# Nanobody contacts on an Aeromonas acetyltransferase helical surface

A helical surface that mixes leucines and alanines with glutamates poses a chemical problem: a binder must cover the nonpolar side chains while leaving nearby carboxylates with water or a polar partner. Here that surface belongs to an N-acetyltransferase domain-containing protein from Aeromonas, and the binder is a nanobody. All structures and binding effects are computed, and none has been tested experimentally.

Target sequence: MQIRPFTPADTEAVLAIWLEASLQAHHFIEPAYWHANLAPMREIYLPAADSQVICRNEQVLGFYSLHEGALAALFVAPAQQGKGLGKALLEHAKGQLPTLRLQVYQQNRTACDFYRAQGFQVAADAVDPHTGCAEWVMVWPAQA

Starting nanobody: EVQLVESGGGLVQAGGSLRLSCVASGITISKRIMAWYRQPPGNERDWVATITPEGTYYADSVKGRFTVSRDNAKNTLYLQMNSLEPEDTATYYCWDLRSNIWGQGTLVTVSS

This is the structural model for those sequences.
Amino acid sequence: MQIRPFTPADTEAVLAIWLEASLQAHHFIEPAYWHANLAPMREIYLPAADSQVICRNEQVLGFYSLHEGALAALFVAPAQQGKGLGKALLEHAKGQLPTLRLQVYQQNRTACDFYRAQGFQVAADAVDPHTGCAEWVMVWPAQA
Amino acid sequence: EVQLVESGGGLVQAGGSLRLSCVASGITISKRIMAWYRQPPGNERDWVATITPEGTYYADSVKGRFTVSRDNAKNTLYLQMNSLEPEDTATYYCWDLRSNIWGQGTLVTVSS
């Protein structure tokens, strides 16, 4: 397992992971939403972010993206989940910034529990203006 | 070179069924994310169905009526369309995420 910087050659692998993981984890959002966002992901969000990929023998298995102090994305291929890859990516991200902020859908309970277990705490609630779904704003490190 | 070739479109009466095929070359489809889109006359291309290594997903307008599947031995993606309605009239396109390549499309016309 190796974590390395994202390069443009990784784009389609990262999009495949992002799309499949989003479809699986966010069943409360219509699948068409995720398909509609493939082009923005390819053309705007990935180029503008600082991203890292986790690989096995040059196969990309997951990634995270940082943008303006926020953890904008953290995804692991569904077939590779439950193997500690998400924790490894998040520990790498913690090494890049003294604090991290993210938003996670409240209905994605697995992700919420994951972030709490990794030292994040809820700092606020929000609503995603694109989907109308409730989110938590979570911050790391947690305050005592 | 990646090529996707759709077939199986045609004229069908409302309530009928069709199966579309998309034969792939230049790729092996077995573990890819692939999708069907459709473009109704005079409208934008709309997402219909997606197959991933882990599952299948459908637009609300086709849930329960359409089924996406693949035959790895024939390197072919299918869309089984049942209970067709006039609103399903469109050109249907096969798409592969990784290559970002589209097929030429196959026309489905559903008459009342």

Numbering is sequential along each chain and follows no antibody scheme. Each design adds replacements to the current lead, initially the starting nanobody.

## CDR1 and the CDR2 turn

The first design combines I33V and G55E. In the binder, I33 of CDR1 rests on target A16, and G55 of CDR2 grazes target E20. The predicted effect is detrimental, so the starting nanobody stays. No reliable bound arrangement emerges, leaving lost packing or repulsion from E20 as possibilities only.

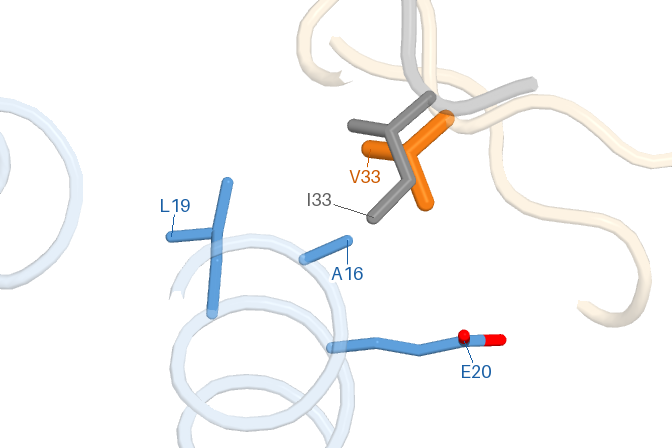
I33V near target A16, L19 and E20, with the old side chain gray, the new one orange and target residues blue. Dashes in these pictures mark polar contacts in a single prediction; the discussion ignores those that don't recur across predictions.

Next come K31N and E54L. Binder K31 has no lasting target contact, while E54 lies against target E20 and shares a backbone hydrogen bond with it. Carrying both replacements, the nanobody is predicted to bind far better, and it becomes the current lead. N31 stays out of contact, whereas L54 keeps the backbone bond and reaches target P78. In CDR3, R98 gains contact with target E12 and L97 loses target L38. Removing a carboxylate from beside E20 is a plausible cause, although E54L is not tested alone.

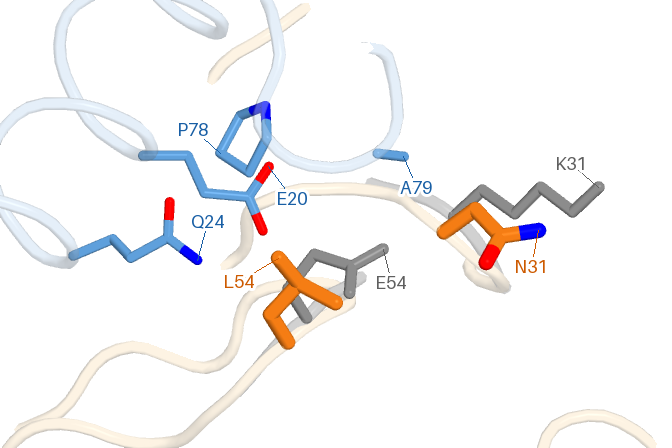
E54L and K31N, shown with target E20, Q24, P78 and A79.

## CDR3 and supporting loop positions

R98Q replaces a binder arginine that lies against target E12 and A13. The computed verdict is a roughly equivalent binder, and the lead is unchanged. Q98 only brushes E12, which suggests that the arginine's charge and packing are dispensable.

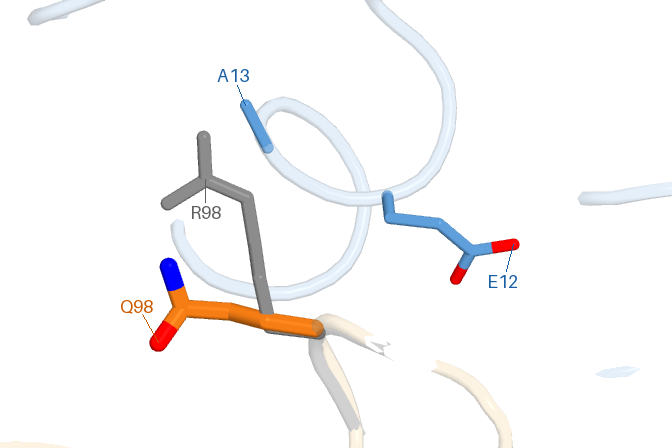
R98Q beside target E12 and A13.

L97D and R98K alter adjacent binder residues: L97 sits on target L15, A16 and L19, and R98 on E12 and A13. The pair is modeled as strongly detrimental and is dropped. The variant cannot be placed confidently on the target. Since lysine preserves the charge at 98, the likelier problem is the cost of burying aspartate against a nonpolar patch.

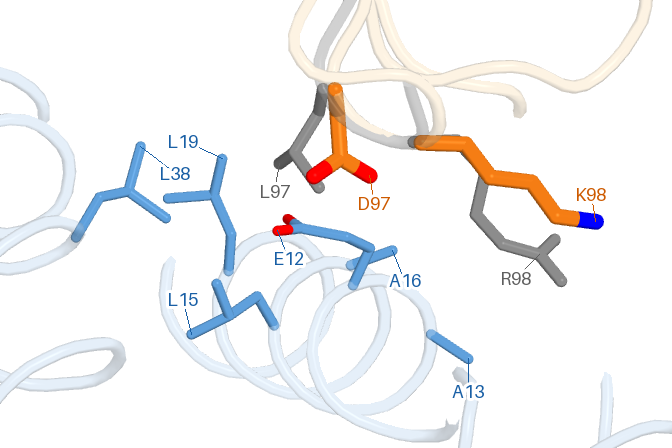
L97D and R98K laid onto the earlier design's pose, near target E12, A13, L15, A16 and L19.

R98L and S99T change the same arginine over E12 and A13, along with a binder serine that has no steady partner. With these, the nanobody is expected to bind far worse than the current lead. L98 still touches E12 and adds a backbone hydrogen bond to target R42, while T99 remains unengaged. These contacts do not explain the loss.

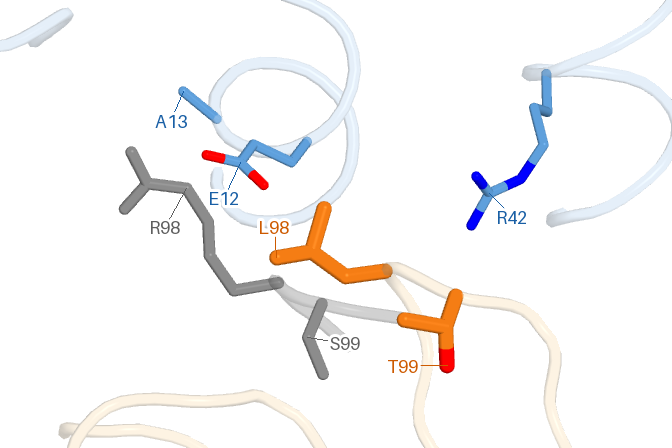
R98L and S99T with target E12, A13 and R42.

P53H, Y57D and R98Y span two binder loops. P53 skims target E20, Y57 covers target L23, and R98 meets E12 and A13. The prediction is a severely impaired binder, which is not kept. H53, D57 and Y98 make only glancing contact with target E20, P31 and E12, respectively, and binder T52 and L54 lose their hydrogen bonds to E20. A loosened CDR2 probably contributes, but no single replacement can be blamed.

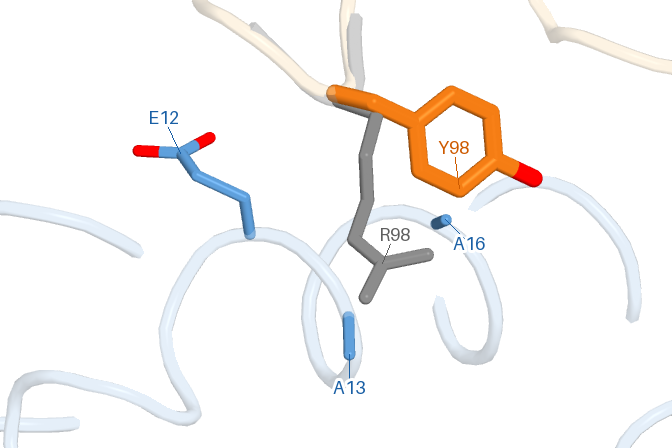
R98Y near target E12, A13 and A16.

R32H and M34L, at CDR1 positions without steady target contacts, are combined with R98Q at the position over E12 and A13. The modeled effect is beneficial, and all three pass into the current lead. H32 and L34 remain off the target, while Q98 now rests on target A16. Because R98Q alone makes little difference, the CDR1 replacements likely contribute, perhaps by adjusting loop shape.

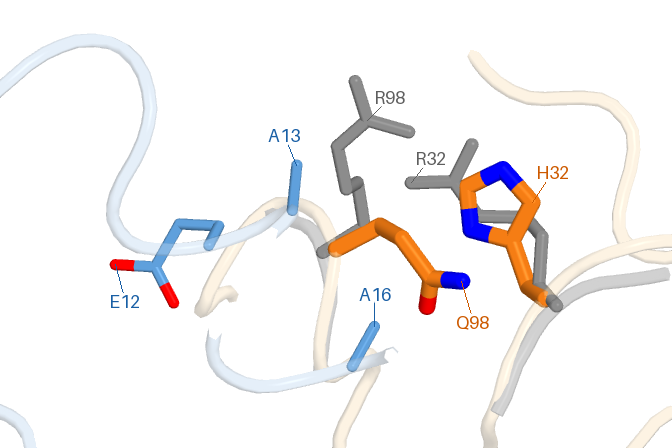
R98Q and R32H, shown with target E12, A13 and A16.

## Around target E20 and H35

L54S replaces the binder leucine that touches target E20 and P78 and has a backbone hydrogen bond to E20. Carrying serine, the nanobody is predicted to bind better, and this design takes the lead. S54 retains the backbone bond and adds another hydrogen bond to E20, while binder I33 and P53 close in on that glutamate. A small hydroxyl partner for the carboxylate appears to be worth more than leucine's contact with P78.

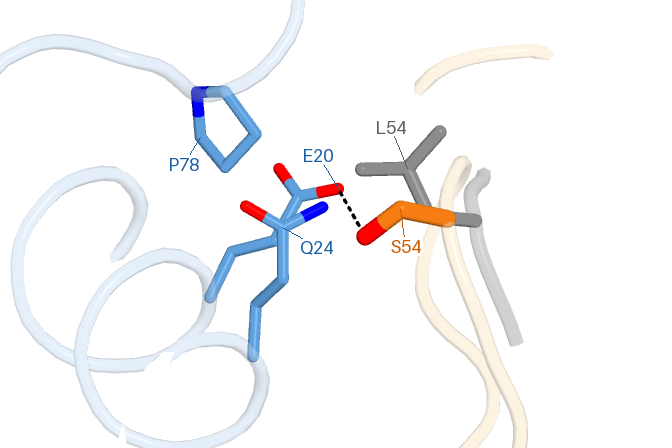
L54S beside target E20, Q24 and P78.

I33F and T52I act on the same cluster, where binder I33 contacts target A16 and E20, and T52 contacts E20. The computed verdict is a greatly impaired binder, and both are discarded. No dependable pose is found. Both side chains grow, so crowding around E20 is a reasonable guess.

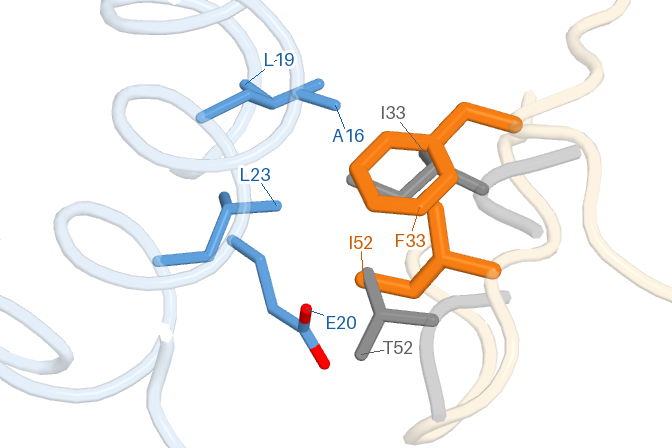
I33F and T52I near target A16, L19, E20 and L23.

I33T and T50I change the binder isoleucine on A16 and E20 and a threonine that both touches and hydrogen-bonds to target H35. The pair is predicted to be detrimental, so the lead stands. T33 scarcely reaches target L19, and I50 touches H35 without bonding. Binder W47 also loses its hydrogen bond to H35, although Y37 gains packing and a bond there. In CDR3, L97 loses target L19 and N100 loses target E12. The new Y37 contact apparently cannot offset these scattered losses.

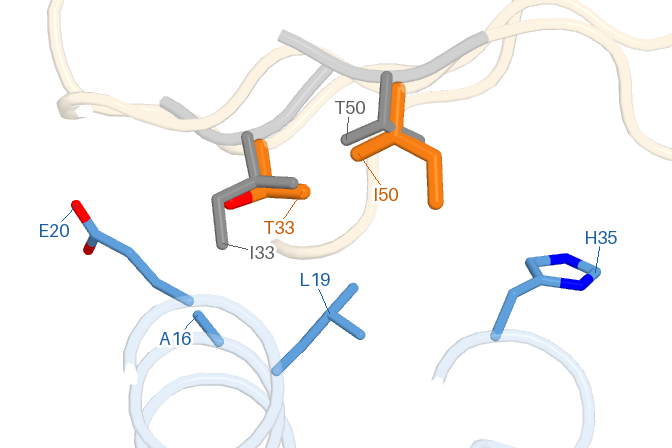
I33T and T50I with target A16, L19, E20 and H35.

## The leucine-rich face and adjoining CDR2 contacts

P53T and L97R replace the binder proline against target E20 and the leucine on target L15, A16 and L19. With both, predicted binding falls far below that of the current lead. The model offers no trustworthy placement. As with aspartate, a charge at 97 probably suits the nonpolar patch poorly, and losing proline may also loosen the CDR2 turn.

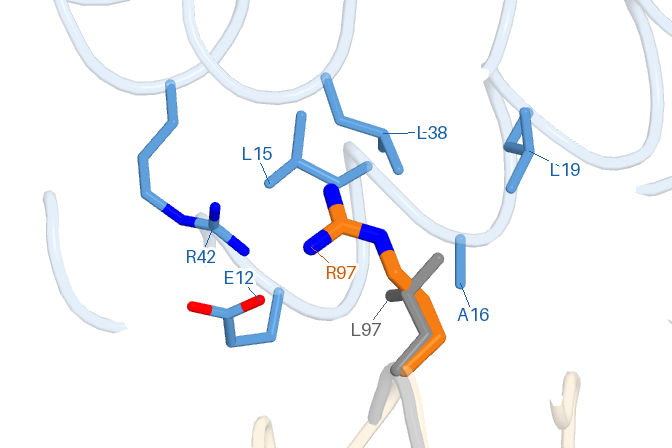
L97R laid onto the earlier design's pose, among target E12, L15, A16, L19, L38 and R42.

Y57N, Y58F and L97I come together. Binder Y57 lies on target L23 and P31, Y58 grazes P31, and L97 covers L15, A16 and L19. The model returns a much poorer binder, which is set aside. Yet N57 keeps both partners, I97 keeps its patch and adds target L38, and F58 loses only a marginal contact. The contacts give no clear explanation, though asparagine offers less packing surface than tyrosine.

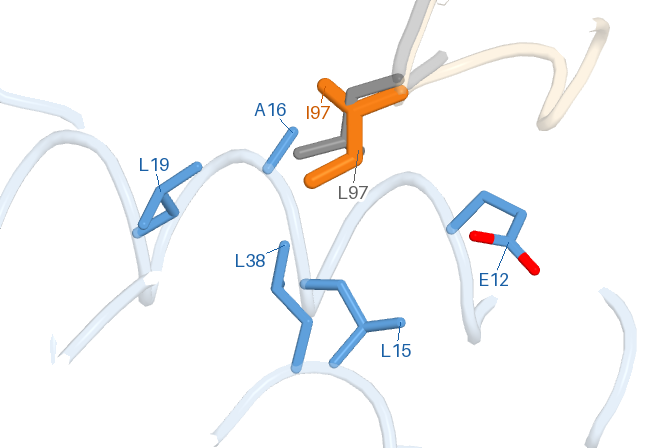
L97I among target E12, L15, A16, L19 and L38.

T52Y and Y57L change the binder threonine against E20 and the tyrosine over L23 and P31. The computed effect is strongly detrimental, and neither is retained. The bound arrangement is uncertain. A ring may be too bulky at 52, or leucine may substitute poorly for the flat ring at 57.

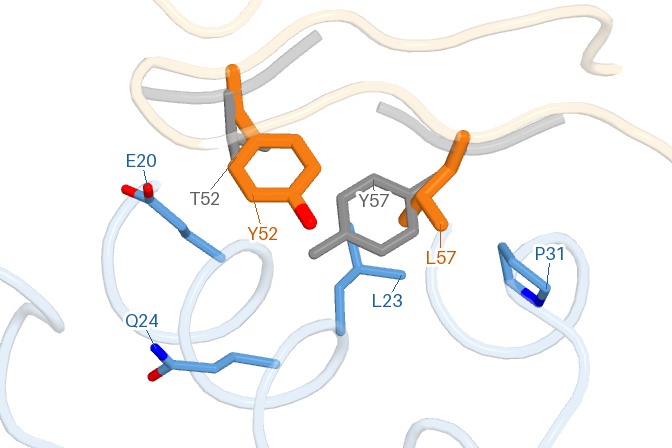
Y57L and T52Y near target E20, L23, Q24 and P31.

## Charged residues and neighboring packing

S54R and N100D replace the binder serine bonded to target E20 and the asparagine resting on target E12. Carrying both, the nanobody is expected to bind about as well as the current lead, which stays. R54 forms a salt bridge with E20 and touches target P78 and A79, but binder I33 and P53 lose their E20 contacts. D100 pairs with target R42 while sitting near the like-charged E12. Gains and costs plausibly cancel.

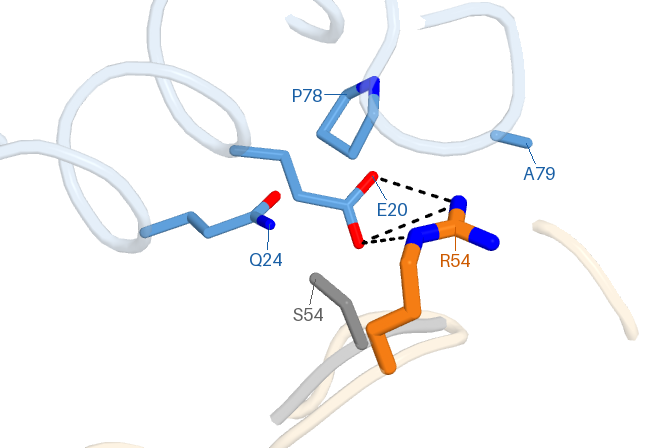
S54R beside target E20, Q24, P78 and A79.

I33F and Y57V alter the binder's contacts with target A16 and E20 and with L23 and P31, respectively. The predicted verdict is a severely impaired binder, and the pair is dropped. No convincing pose results. Both designs containing F33 fare this way, consistent with limited room, but each carries another replacement that could be responsible.

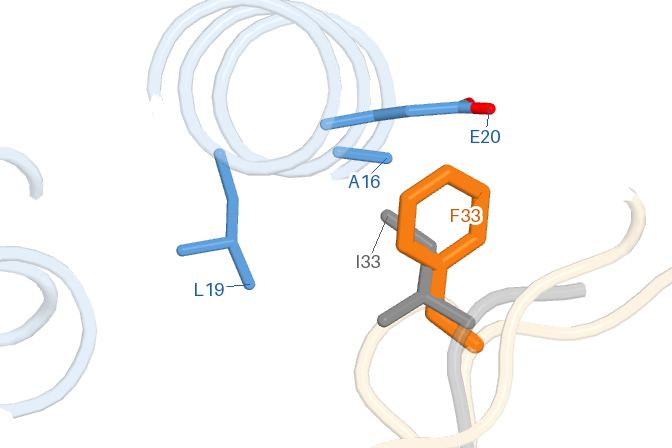
I33F near target A16, L19 and E20.

P53N and N100E replace the binder proline on target E20 and the asparagine on target E12. The modeled effect is detrimental, leaving the lead unchanged. N53 hardly meets E20. E100 touches E12 and forms a salt bridge with target R42, but its charge lies close to E12's carboxylate. The bridge seems insufficient to repay that repulsion and the lost proline packing.

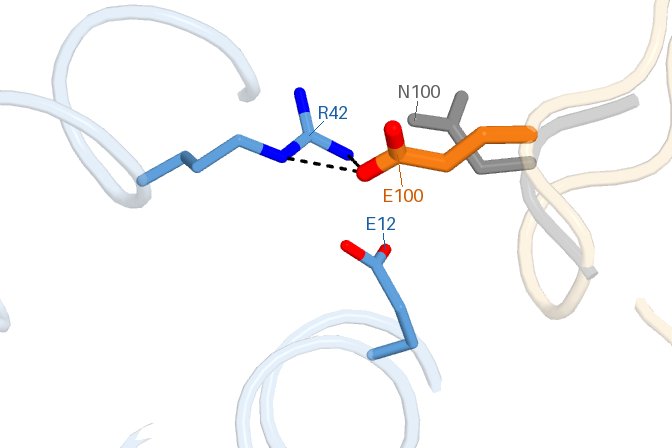
N100E with target E12 and R42.

## The whole interface

The best design carries K31N, R32H, M34L, E54S and R98Q relative to the start, and is predicted to bind far better, with a confidently modeled interface.

Its sequence: EVQLVESGGGLVQAGGSLRLSCVASGITISNHILAWYRQPPGNERDWVATITPSGTYYADSVKGRFTVSRDNAKNTLYLQMNSLEPEDTATYYCWDLQSNIWGQGTLVTVSS

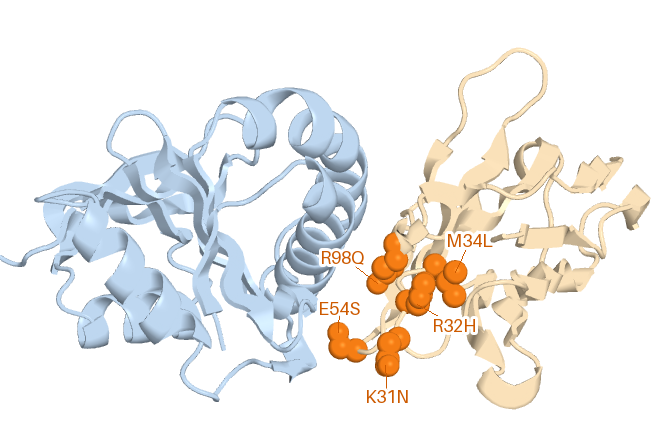
The final complex, with the target pale blue, the binder pale orange and side chains that differ from the start as orange spheres.

The predictions favor a compact binder cluster around target E20: I33, T52 and P53 for packing, and a small hydrogen-bond donor at 54. Serine there is the only replacement shown to help on its own, while arginine appears tolerated alongside N100D. They also favor keeping binder L97 on target L15, A16 and L19, the Y57 ring on L23 and P31, and the hydrogen bonds from W47 and T50 to H35. Binder W95 covers target L38 but is never varied, and position 98 accepts arginine or glutamine.

The models disfavor acidic side chains facing target E20, charge at binder position 97, extra bulk at 33 or 52, a smaller residue at 33, and loss of P53 or Y57. An acid at 100 reaches target R42 without evident net benefit. These cautions come from combined replacements, so each remains an inference about the individual position.